# Binder edits against a TsaA-like domain-containing protein

The target is a TsaA-like domain-containing protein from Rhodobacterales, possibly a single domain of it.

Target sequence: MTLRDRKITYIGTVEQGASGAELRVTEAYRAGLRGLGAFSHAVILWWAHETEAAAQQTLVLPRPYTGSSGNVGVFATRSEARINPIGLSVIEIAGVDETAGILHTYWIDTLLGTPLIDIKPYFPASDRVEMAAMPDWAAGWPQSLEASADFDWEAAFK

Starting minibinder sequence: LEEFLKRMKEVFSLLEEIKAGKKNEEEIEEVQKKFFHLIRNMTPSKFATAKTLFYQINEASKKGDKKFVEALVAALVFLAIRALQKKLSQ

Structure prediction before any mutation:
Amino acid sequence: MTLRDRKITYIGTVEQGASGAELRVTEAYRAGLRGLGAFSHAVILWWAHETEAAAQQTLVLPRPYTGSSGNVGVFATRSEARINPIGLSVIEIAGVDETAGILHTYWIDTLLGTPLIDIKPYFPASDRVEMAAMPDWAAGWPQSLEASADFDWEAAFK
Amino acid sequence: LEEFLKRMKEVFSLLEEIKAGKKNEEEIEEVQKKFFHLIRNMTPSKFATAKTLFYQINEASKKGDKKFVEALVAALVFLAIRALQKKLSQ
């Protein structure tokens, strides 16, 4: 059986908001925001379009992390410079305006103008692993997004 | 703001020299360290992305693939701009 490539439909863009970012969903898909505002967090899939121009088929990187040994495959990284530069961000929902098609957030790690692929509610039952194990070189990394903000990531990437 | 913009100008100058083929592997590694400090307020995904791009720049430079080096440098510039935007929004 041969895999067949499929097209992805962008559902919106990341834009500047008054106190953060606005994920603006196109008119055709705005009804999909109904009910999302009852959740505190969402999972956002987006396309790292600025990295696409550098399209590179590097599947293996030498020691991308402080303390790792040998080569690490791209799928064992969160690099956006990958075969399909799909980004994944968990964001806090600051509000949802279904009529205008806007999901408000305080911050998302994208450029303005970034195409949105999909929006899902964050479900602890689906998205949180209570006892996740990591390789030894990452055992001391933060266990939550909140703790990650104070961590020295510069030191983690030699 | 003014110190951050000064750092951005320094990094852009070094990235232009990489694009022009004026830096060896050791000098590119030093630019990477400065770049990592510039984006230190960003997420681990951005650090992994920058690490990948610098590795690709080294490999493309060894092959003399100047067009690809230029594309890789452009991607780094976008990352640097995002770091500046995040700093200003705080």

Every complex described here is a computed model, and every binding outcome is a prediction drawn from those models, not a measurement.

## Design 1: T49G

Thr49, in the binder's third helix, hydrogen-bonds to the backbone of target Glu80. With glycine there, the binder is predicted to bind more weakly, and the starting sequence remains the working design. Gly49 only grazes target Ser79, Glu80 and Ala81. The lost hydrogen bond is a likely cause, and glycine's flexibility may also loosen the helix.

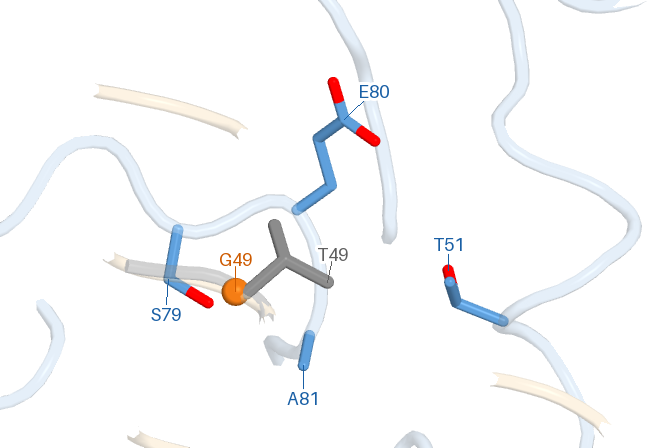
T49G beside target Thr51, Ser79, Glu80 and Ala81, with the old side chain gray, the new one orange and target residues blue. Each close-up shows one of several predicted models, with close polar atoms joined by dashes; the discussion ignores those that don't recur across predictions.

## Design 2: K22L

Lys22 lies in a binder loop and makes no lasting contact with the target. Predicted affinity is essentially unchanged with leucine, and the edit is dropped. Leu22 also stays clear of the target, which probably explains why the lost charge matters little.

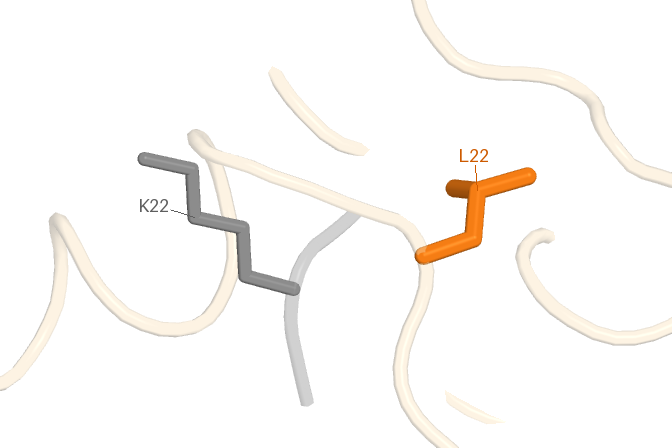
K22L, with the old binder overlaid on the new pose and no target residue near enough to draw.

## Design 3: L72F

Leu72, in the binder's fourth helix, rests against target Ala54. Phenylalanine leaves predicted binding about where it was, so leucine stays. The ring meets the same alanine while binder Phe68 loses touch with it, suggesting that extra bulk merely redistributes the packing.

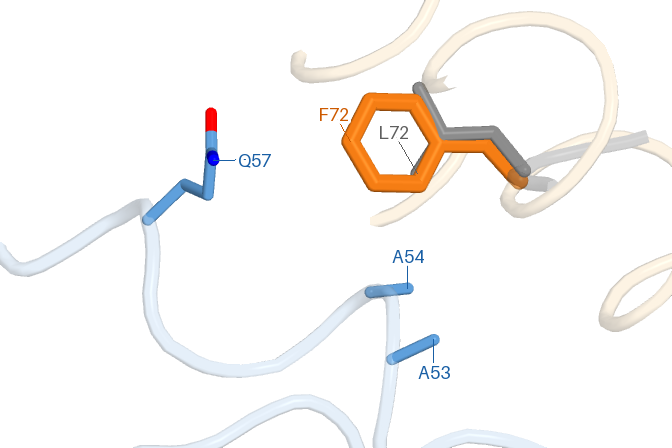
L72F near target Ala53, Ala54 and Gln57.

## Design 4: Q85R

Gln85, farther along the binder's fourth helix, just brushes target Leu111. Arginine is predicted to stabilize the complex, and Q85R enters the working design.

Arg85 lies against target Trp107 and Leu112 and hydrogen-bonds to the backbone of Ile108 and Thr110. Its length and its guanidinium group, a good donor to backbone carbonyls, probably let it grip a loop that glutamine hardly reaches. The predicted gain comes even though binder Thr43 and Lys46 lose hydrogen bonds to target Asp109.

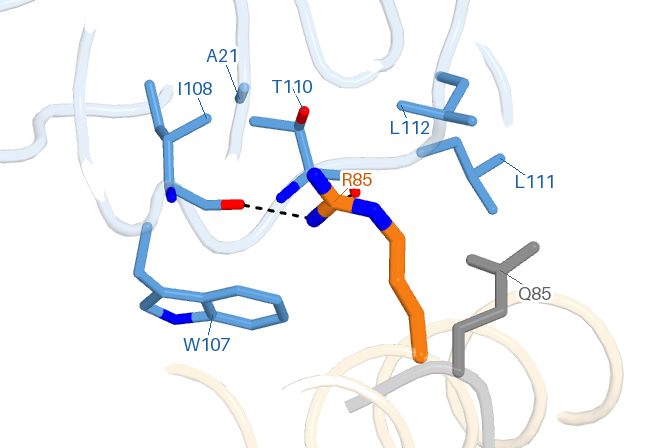
Q85R among target Ala21, Trp107, Ile108, Thr110, Leu111 and Leu112.

## Design 5: A48V

Ala48, in the binder's third helix, sits against target Ser79 and Phe157. The valine variant is predicted to bind about as tightly as the working design and is not kept. Val48 additionally reaches target Tyr65, but binder Phe36 and Thr52 slip off target Lys158 and Thr58, respectively. These changes may cancel.

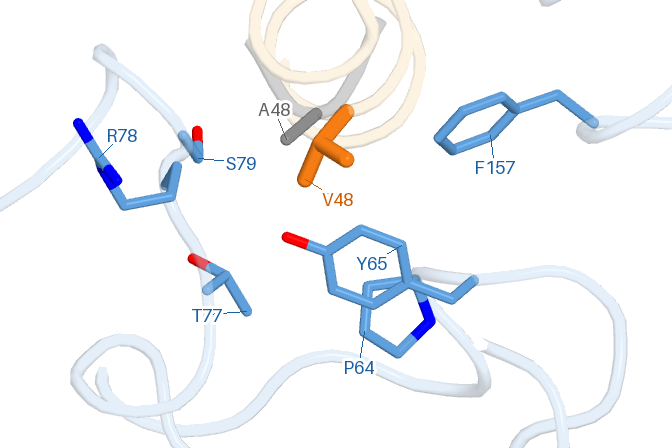
A48V with target Pro64, Tyr65, Thr77, Arg78, Ser79 and Phe157.

## Design 6: S89N

Ser89, at the end of the binder's fourth helix, touches target Trp107. Asparagine has little effect on predicted affinity, and serine is retained. Asn89 keeps that contact and adds a hydrogen bond to the backbone of target Tyr106. At a helix end, such a bond may do little more than replace one to water.

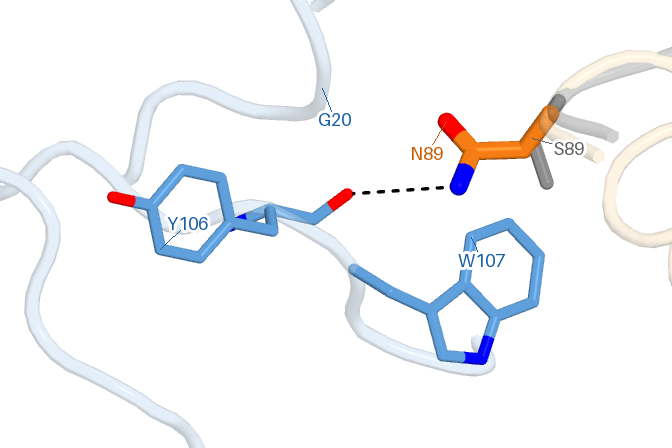
S89N near target Gly20, Tyr106 and Trp107.

## Design 7: F78N

Phe78, in the binder's fourth helix, leans on target Glu50 and Leu111. With asparagine, the predicted stability of the complex holds steady, and the working design stands. Asn78 touches the same residues, and binder Ile81 now meets Leu111 too. An aromatic ring seems dispensable on this partly polar patch.

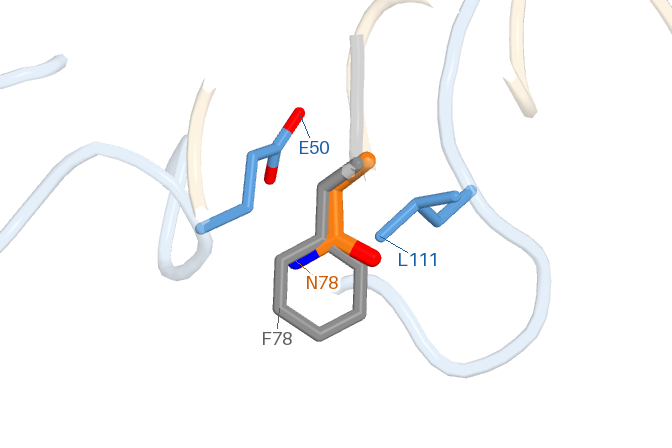
F78N beside target Glu50 and Leu111.

## Design 8: N41H

Asn41, in the loop between the binder's second and third helices, has no persistent target partner. Histidine is predicted to bind much as before and is not adopted. It finds no partner either, so this position appears to contribute little to recognition.

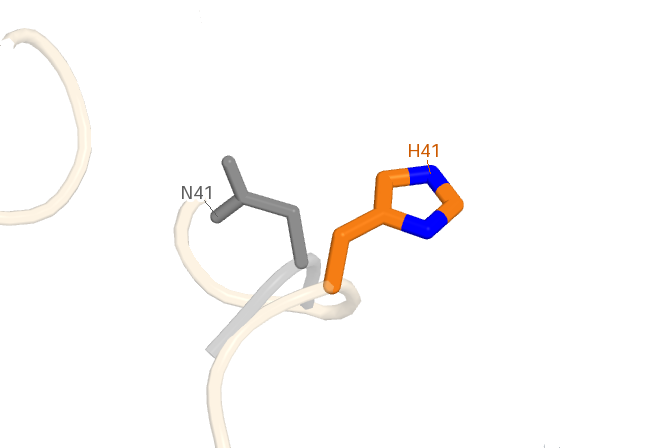
N41H, with no target residue close enough to show.

## Design 9: M42I

Met42, in the same binder loop, skims target Asp109 and Trp153. Predicted affinity neither rises nor falls appreciably with isoleucine, so methionine stays. Ile42 makes equally glancing contacts, probably too light for the change in shape to matter.

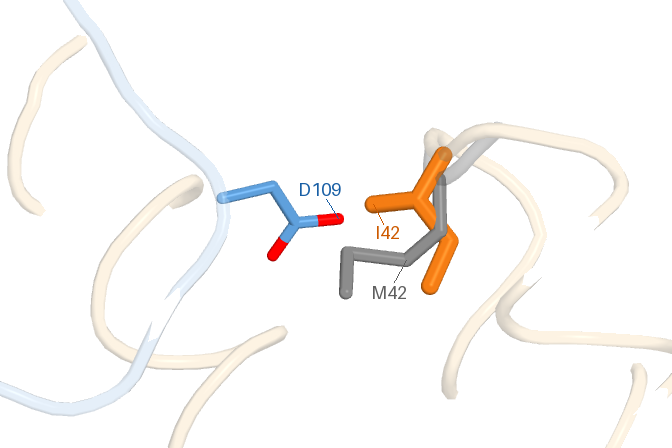
M42I near target Asp109.

## Design 10: K46S

Lys46, early in the binder's third helix, lies against target Glu80 and Asp109 and forms salt bridges with both. With serine, predicted affinity rises, and K46S joins Q85R in the working design.

Ser46 hydrogen-bonds to target Asp109. Elsewhere, binder Leu53 now meets target Ala81, and binder Ile81 meets target Leu111. The shorter side chain may let the surfaces settle together while sparing the cost of immobilizing and desolvating a lysine. The Ile81 contact alone is an unlikely explanation, since it also appears with edits that leave predicted binding unchanged.

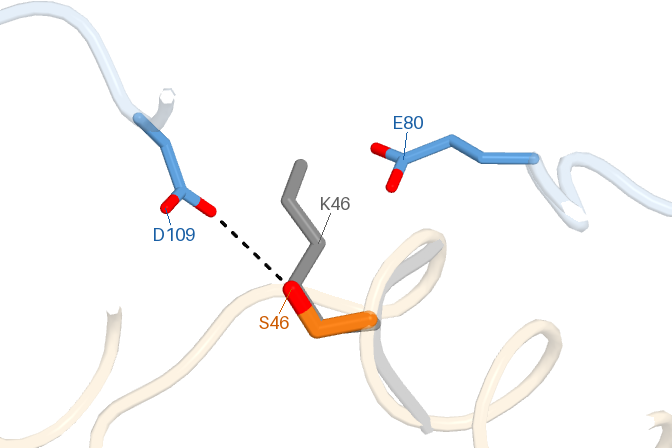
K46S beside target Glu80 and Asp109.

## Design 11: A75S

Ala75, in the binder's fourth helix, contacts target Thr51. Serine is predicted to be about neutral for the complex and is not carried forward. Ser75 preserves the contact and hydrogen-bonds to the backbone of target Glu50, a gain perhaps offset by stripping water from the hydroxyl and by serine's lower helix propensity.

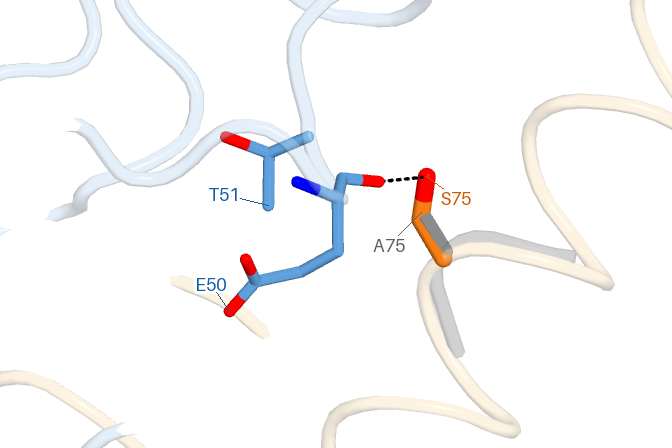
A75S next to target Glu50 and Thr51.

## Design 12: E59Q

Glu59, in the binder's third helix, does not engage the target steadily. The glutamine variant matches the working design closely in predicted affinity and is set aside. Gln59 is just as disengaged, so the charge here seems unimportant.

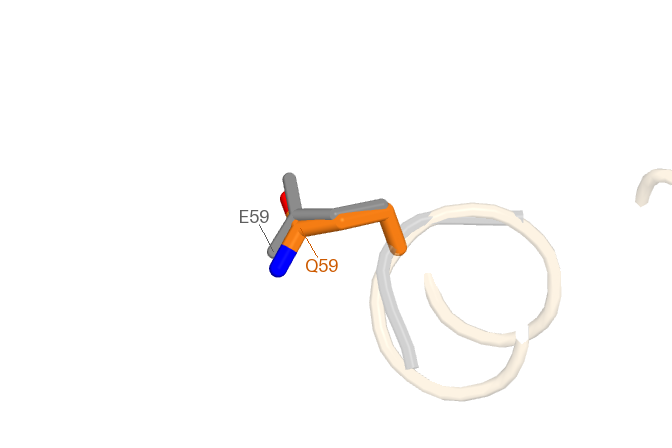
E59Q, with no target residue within drawing range.

## Design 13: F47M

Phe47, in the binder's third helix, nestles against target Trp153, Glu154 and Phe157. Methionine makes little difference to predicted binding, and phenylalanine remains.

Met47 keeps Trp153 and Phe157 but gives up Glu154. Nearby, binder Ala48 loses target Phe157, while binder Arg40 gains a salt bridge to target Asp152 and a backbone hydrogen bond to Trp153. A flexible nonpolar chain can apparently stand in for the ring, possibly helped by those new bonds.

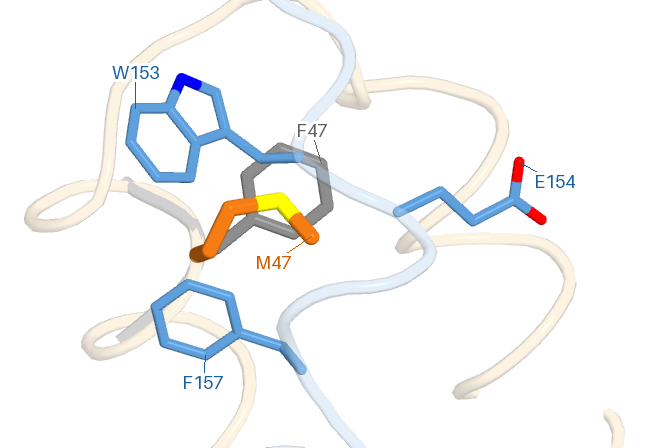
F47M against target Trp153, Glu154 and Phe157.

## Design 14: K51H

Lys51, in the binder's third helix, touches target Pro64 and hydrogen-bonds to the backbone of Lys158. Predicted affinity stays level with histidine, leaving the working design as it is. His51 lies against target Pro62 and Pro64 and bonds to the Pro62 backbone instead, which looks like an even exchange of polar anchors.

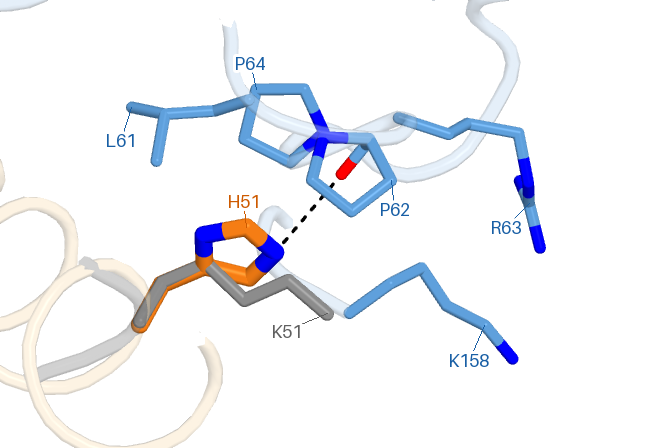
K51H with target Leu61, Pro62, Arg63, Pro64 and Lys158.

## Design 15: F36V

Phe36, in the binder's second helix, covers target Phe157 and Lys158. Valine is predicted to destabilize the complex, so the edit is discarded.

Val36 reaches only target Glu154. Binder Ala48 also loses its contact with target Phe157, and binder Gln32 its hydrogen bond to the Lys158 backbone. Valine is probably too short to hold the target's aromatic C-terminal segment in place.

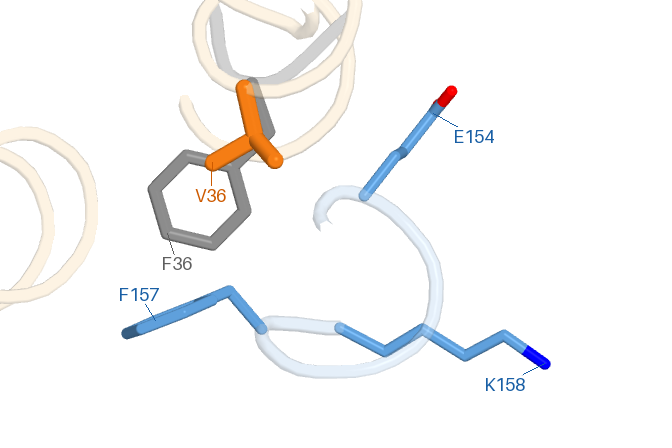
F36V near target Glu154, Phe157 and Lys158.

## Design 16: F47K

Binder Phe47, still set against target Trp153, Glu154 and Phe157, now becomes lysine. Predicted affinity falls, and phenylalanine is kept.

Lys47 touches Trp153 and Phe157 but forms no salt bridge with Glu154. Binder Gln32 loses its bond to target Lys158, and binder His37 its packing on Glu154. Methionine touches the same aromatic residues without a predicted penalty, so the likelier problem is an unpaired charge in a nonpolar site, rather than the missing ring.

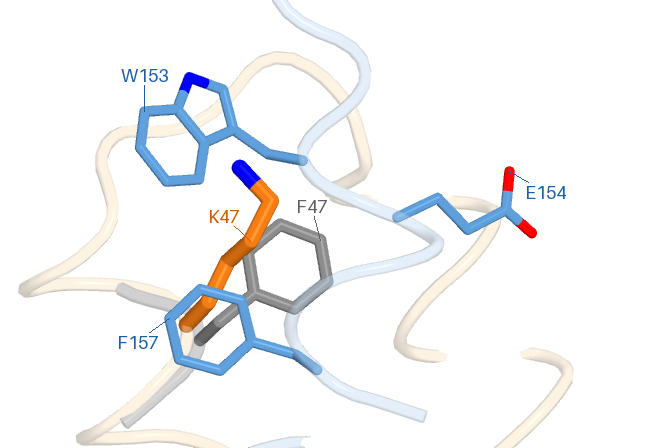
F47K against target Trp153, Glu154 and Phe157.

## The final design: K46S/Q85R

The best design overall carries K46S/Q85R. It is predicted to bind more tightly than the starting sequence, and its interface is modeled with confidence.

Final sequence: LEEFLKRMKEVFSLLEEIKAGKKNEEEIEEVQKKFFHLIRNMTPSSFATAKTLFYQINEASKKGDKKFVEALVAALVFLAIRALRKKLSQ

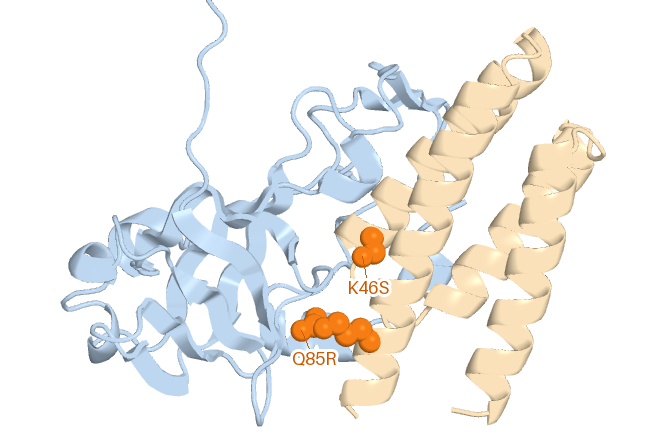
The final complex, with the target pale blue, the binder pale orange and the changed side chains of K46S/Q85R as orange spheres.

## What the target wants from a binder

At the target's C-terminal patch around Trp153 and Phe157, the predictions favor large nonpolar side chains: phenylalanine at binder position 36, and phenylalanine or methionine at 47. Along the target loop from Trp107 to Leu112, they favor arginine at binder position 85, which combines packing with backbone hydrogen bonds.

Near target Glu80 and Asp109, small hydroxyl-bearing residues fare well in the models. Binder Thr49 bonds to the Glu80 backbone, and serine is preferred to lysine at 46. These acids still find a positive partner in the final model, where binder Arg82 forms salt bridges to both and to target Glu50. Binder His37, Thr52 and Tyr55 also contact the target, though they, like Arg82, are untested by edits.

The predictions disfavor glycine at binder position 49, shrinking 36 to valine and placing lysine at 47. They are indifferent to the edits tried away from the interface, and to added hydrogen bonds at 75 and 89. What they favor is a side chain whose size and polarity fit its site, which is not always the one that makes more contacts.